The target was a DnaA N-terminal domain-containing protein from Gemmatimonadota.

Target sequence: MTMIPTRWRTLVHDQLESAQRRAQQAERHLADDDGGRALQEAYPAVVAGATIRVWIESPPWQHVMTPEAMHRRVQENLPSLFAALAGMDVQQVLTSPWRTTDARKYVVEARGFIDATAELTAPWLAQK

Starting nanobody, numbered sequentially like the target: QVQLQESGGGLVQAGGSLRLSCAASGTDVSINGMGWYRQAPGKQREWVAGIFRSGKLVYADFVKGRFTISRDNAKNTVFLQMNSLKPEDTAVYYCNRETLESWLEPQPWGKGTQVTVSS

All structures and effects on binding described here were predicted by computer, not measured in a laboratory.

The first step, T99→W/W103→R in the binder's CDR3, appeared strongly detrimental to predicted binding. T99 had only grazed target L11 and Q15, whereas W103 had rested against target T51, M70, H71 and V74. The variant could not be placed reliably. Trading an aromatic ring for a charge on that largely nonpolar patch was a plausible cause, as was added bulk at 99.

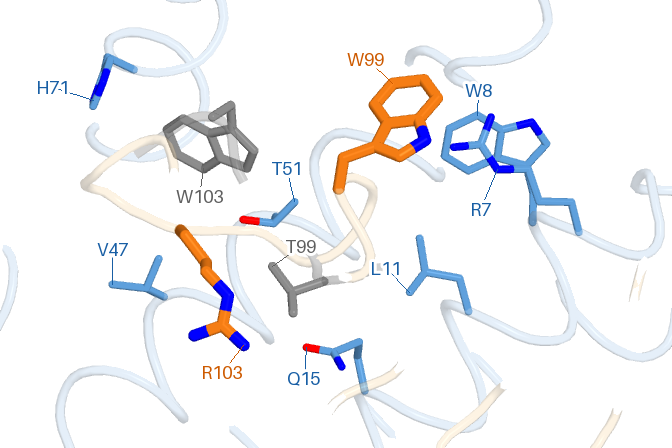
W103→R/T99→W laid onto the earlier pose near target L11, Q15, T51 and H71, with old side chains gray, new ones orange and target residues blue. The close-ups each come from a single predicted structure, whose polar contacts are dashed; the text follows the consensus of the predictions, so the two can differ.

Within the binder, T99→I/W103→K sharply decreased predicted affinity. Again no dependable pose emerged, despite the smaller residue at 99. Both pairs had put a positive charge in place of W103, which pointed to that position without isolating it.

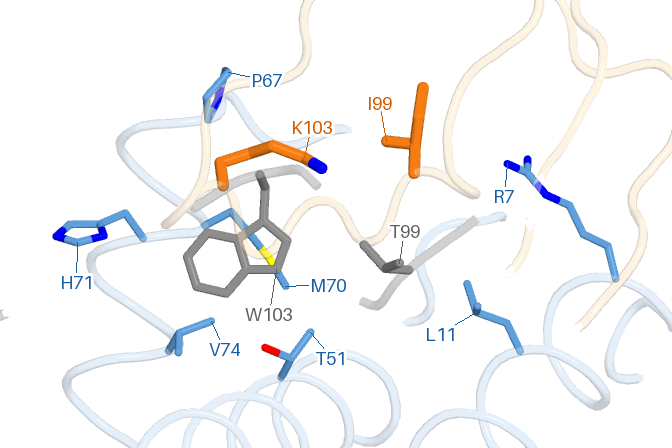
W103→K/T99→I with target L11, T51, M70, H71 and V74.

Here E98→Q/L100→Y, also in CDR3, lowered predicted binding greatly. E98 had formed a salt bridge with target R7, and L100 had nestled among target L11, Q15, A48, T51, I52 and W55. The pair removed a charge and brought a hydroxyl to a mostly hydrophobic pocket, but the pose was too uncertain to separate these effects.

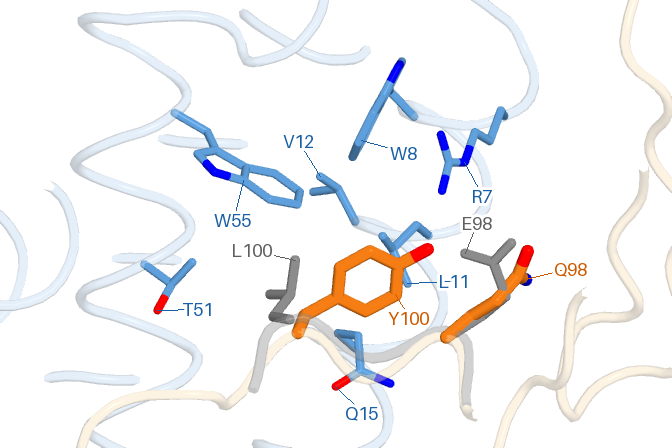
L100→Y/E98→Q laid onto the earlier pose near target R7, L11, Q15 and W55.

R53→L/L100→K appeared detrimental to modelled binding. In CDR2, R53 had lain against the like-charged target R21; leucine instead touched target D14 and hydrogen-bonded to it through the backbone. K100 made a backbone hydrogen bond with target Q15 but left the rest of the pocket, and binder W103 lost target H71. The lost hydrophobic contact probably outweighed any relief from charge repulsion.

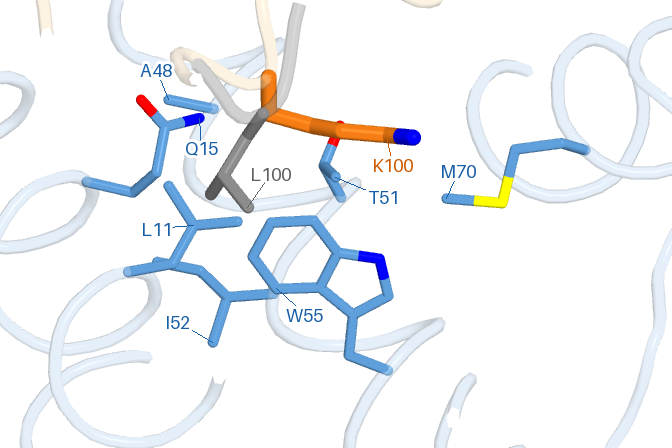
L100→K with target L11, Q15, A48, T51, I52 and W55.

The single replacement E98→I decreased the binder's predicted affinity steeply. Isoleucine could not maintain the salt bridge to target R7, and no credible pose remained. This suggested that the acid mattered in the starting design, and that its removal might also have explained the earlier result with Q98.

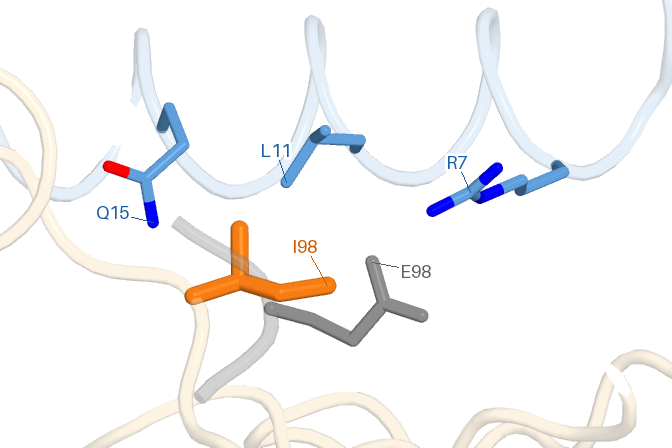
E98→I laid onto the earlier pose near target R7, L11 and Q15.

Here K56→R/L100→W lowered computed binding. In CDR2, R56 only brushed target T10, which lysine had leaned against. W100 retained target L11, Q15, T51 and W55 but lost A48 and I52, perhaps because its double ring fitted the pocket less well. A new salt bridge between binder E101 and target R22 did not make up the difference.

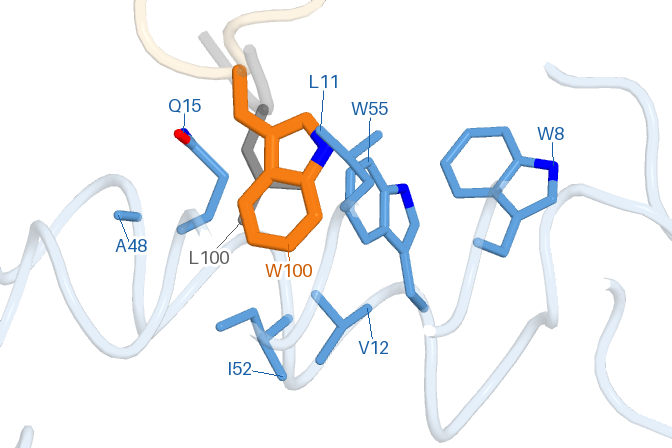
L100→W with target L11, Q15, A48, I52 and W55.

L100→Q appeared detrimental to predicted binding. Leucine's pocket contacts dwindled to a light touch on target Q15, although binder E101 paired with target R22 and W103 reached target V47. Since glutamine is close to leucine in size, this lone replacement suggested that the pocket needed a nonpolar occupant.

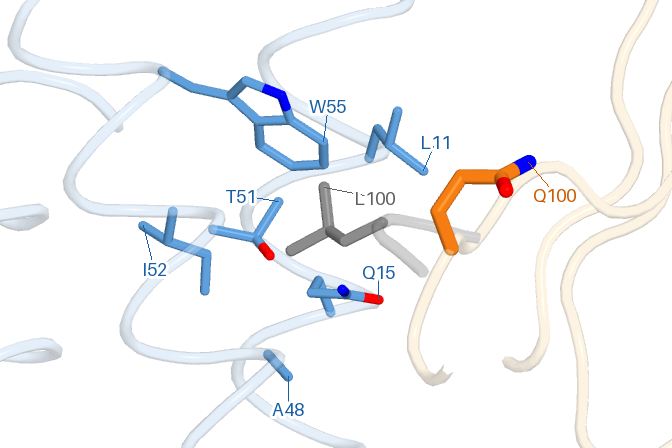
L100→Q with target L11, Q15, A48, T51, I52 and W55.

Within CDR3, T99→N/L104→F left predicted affinity about the same. N99 stayed as peripheral as threonine, while F104 pressed against target V47 and H71, which leucine had merely skimmed. Binder E101 gained target R22 and P44, and binder R53 lost target R21. The added contacts brought no clear advantage.

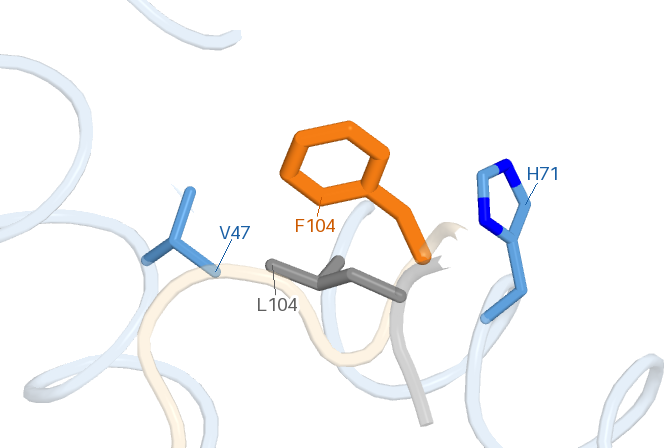
L104→F with target V47 and H71.

Here L100→F kept modelled binding steady. Phenylalanine preserved all of leucine's pocket contacts and added target V12 and a backbone hydrogen bond to Q15, while binder R53 slipped off target R21. The pocket apparently accepted a plain aromatic ring without rewarding it, so the starting design remained the current lead.

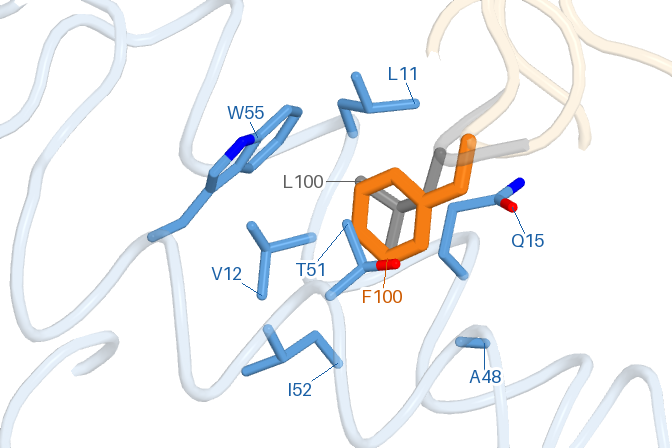
L100→F with target L11, V12, Q15, A48, I52 and W55.

L104→I appeared beneficial to predicted binding. The side chain exchanged faint contact with target V47 and H71 for equally faint contact with target Y43, which explained little. Elsewhere, binder T99 hydrogen-bonded to target Q15 and E101 engaged target R22 and P44, while W103 lost target H71 and V74. Branching nearer the backbone may have reseated the loop. This variant became the current lead.

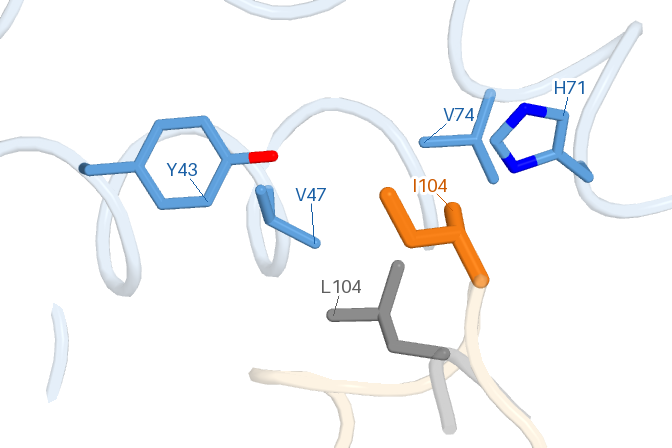
L104→I with target Y43, V47, H71 and V74.

Within the current lead, L100→P severely decreased predicted affinity. Proline still met target Q15, T51 and W55, but lost L11, A48, I52 and the backbone hydrogen bond that L100 by then made to Q15. Binder E101 also parted from target R22 and P44. Proline is short, restricts the backbone and lacks an amide hydrogen, so it probably disturbed both pocket and loop.

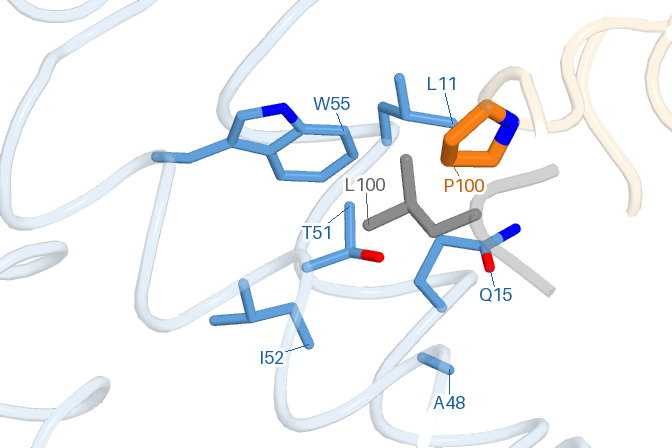
L100→P with target L11, Q15, A48, T51, I52 and W55.

Here G33→A/E101→A raised predicted binding. In CDR1, A33 lightly touched target D14, where glycine had made no lasting contact. A101 gave up the salt bridge to target R22 but sat against target P44 and V47, and binder E105 took over R22. Binder W103 regained target V74 and I104 gained P44, although T99 lost its bond to Q15. A small residue at 101 may have let the loop settle closer, but neither alanine was tested alone. Both were carried forward with I104 as the current lead.

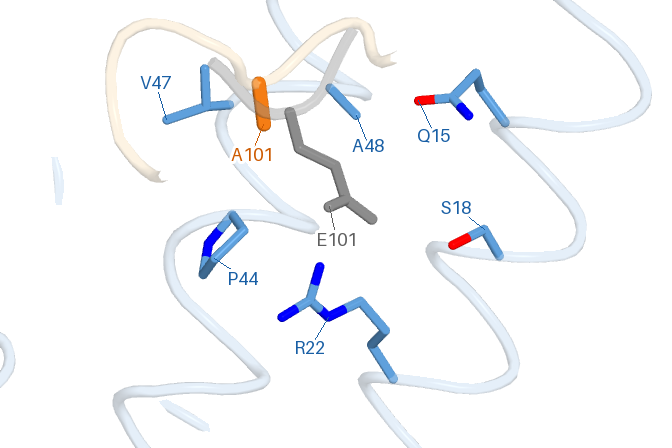
E101→A with target R22, P44, V47 and A48.

A33→R appeared highly detrimental to computed binding. Alanine had sat just within reach of target D14, an acid that could in principle pair with arginine, yet the variant yielded no trustworthy pose. There may have been too little room for so long a side chain.

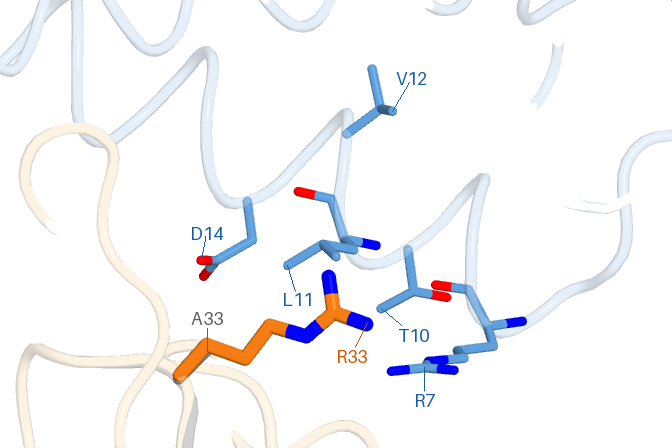
A33→R laid onto the earlier pose near target T10, L11 and D14.

Within the binder, I31→F/W103→Y decreased predicted affinity. In CDR1, F31 lost isoleucine's marginal contact with target R21, and binder R53 also left that residue. Y103 only grazed target M70, whereas tryptophan had covered V47, M70, H71 and V74. The smaller, more polar ring seemed the likelier cause, though F31 could have contributed.

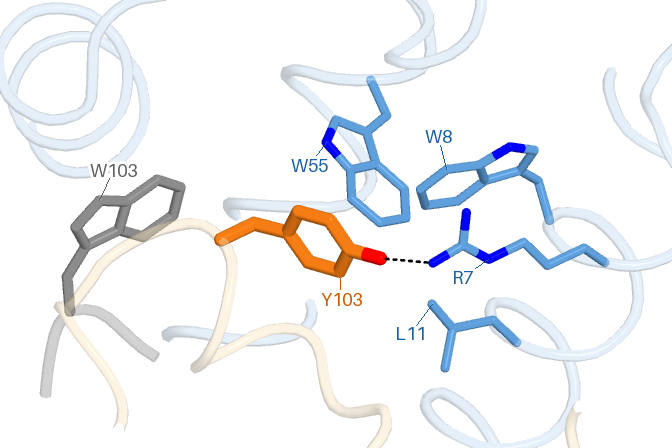
W103→Y, with the old binder laid onto the new pose, and target R7, W8, L11 and W55.

Here I104→F lowered modelled binding. In the current lead, isoleucine lay against target Y43, P44, V47 and V90; phenylalanine exchanged V47 for L94, and binder E98 lost a backbone hydrogen bond to target Q15. The larger ring may have nudged the loop. Together with the earlier F104 variant, this suggested that phenylalanine was roughly a match for leucine but not for isoleucine.

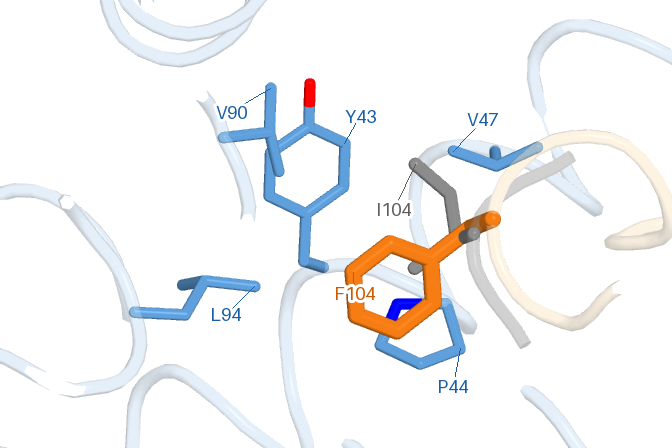
I104→F with target Y43, P44, V47, V90 and L94.

L100→N/I104→V appeared very detrimental to predicted binding. The pose shifted: N100 abandoned the pocket and its backbone bonds to target Q15 and T51 for target P67, and V104 only skimmed target H71 and Q91. Binder A101 lost target P44 and W103 lost V74, despite new contacts from Y37, E98 and T99. A polar residue at 100 fitted the pattern seen with glutamine, but valine's share was unresolved.

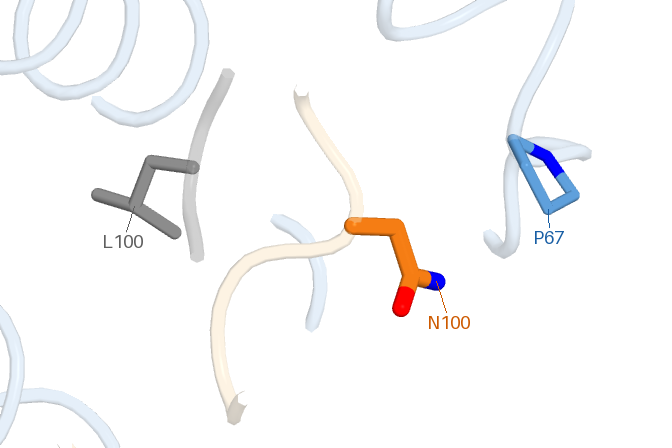
L100→N, with the old binder laid onto the new pose, and target P67.

Within CDR1, I31→V did not appreciably alter predicted affinity. Both side chains made only glancing contact with target R21, so removing a methyl group at this edge seemed to matter little. The current lead kept I31.

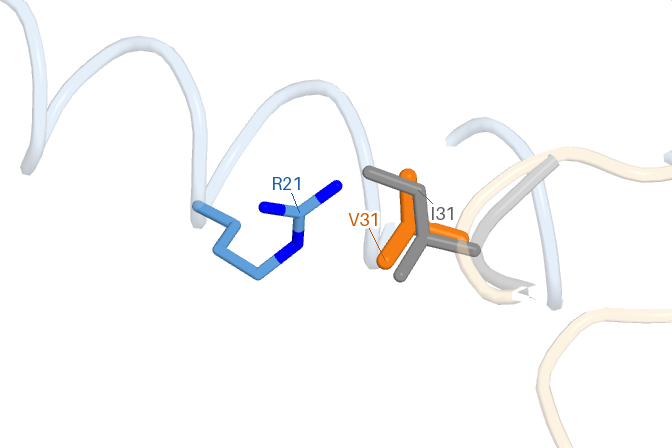
I31→V with target R21.

Here A101→R lowered predicted binding drastically. Arginine hardly reached target P44 and V47, where alanine had fitted closely, and binder I104 lost target Y43, P44 and V90. A new hydrogen bond from binder W103 to target T51 did not compensate. The long side chain probably pushed the loop away, possibly helped by repulsion from target R22.

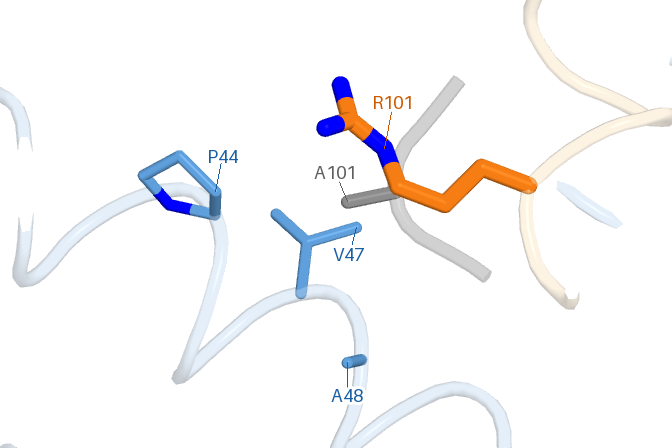
A101→R with target P44, V47 and A48.

The best design overall carried G33→A/E101→A/L104→I. It was predicted to bind far better than the starting nanobody, with moderate confidence in its modelled interface.

Final sequence: QVQLQESGGGLVQAGGSLRLSCAASGTDVSINAMGWYRQAPGKQREWVAGIFRSGKLVYADFVKGRFTISRDNAKNTVFLQMNSLKPEDTAVYYCNRETLASWIEPQPWGKGTQVTVSS

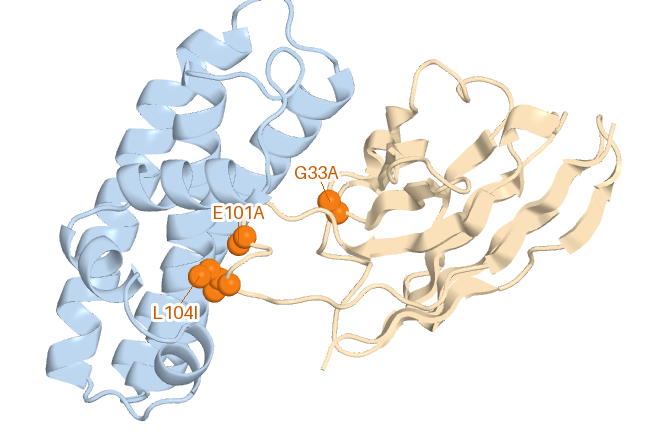
The whole final complex, with the target pale blue, the binder pale orange and side chains that differ from the start as orange spheres.

The predictions favored a hydrophobic CDR3 laid against the target's helices. Binder position 100 needed a nonpolar side chain, leucine or phenylalanine, for the pocket around target A48, T51, I52 and W55, with backbone hydrogen bonds to Q15 and T51 in the final design. Tryptophan at 103 covered target V47, M70, H71 and V74, and every variant lacking it fared worse, though each carried another replacement. Isoleucine at 104 suited target Y43, P44, V47 and V90, and the best design had small residues at 33 and 101.

Around this core, binder E105 paired with target R22. E98 appeared worth keeping, although its final contact was a backbone bond to target Q15 rather than the original salt bridge. Framework W47 and CDR2 residues F52, K56 and V58 lay along target T6 to D14 and were not tested individually, while position 31 tolerated valine. The predictions argued against polar residues or proline at 100, arginine at 33 or 101, phenylalanine in place of I104 and, less directly, a positive charge at 103. Extra salt bridges or hydrogen bonds did not rescue variants that had lost their hydrophobic fit.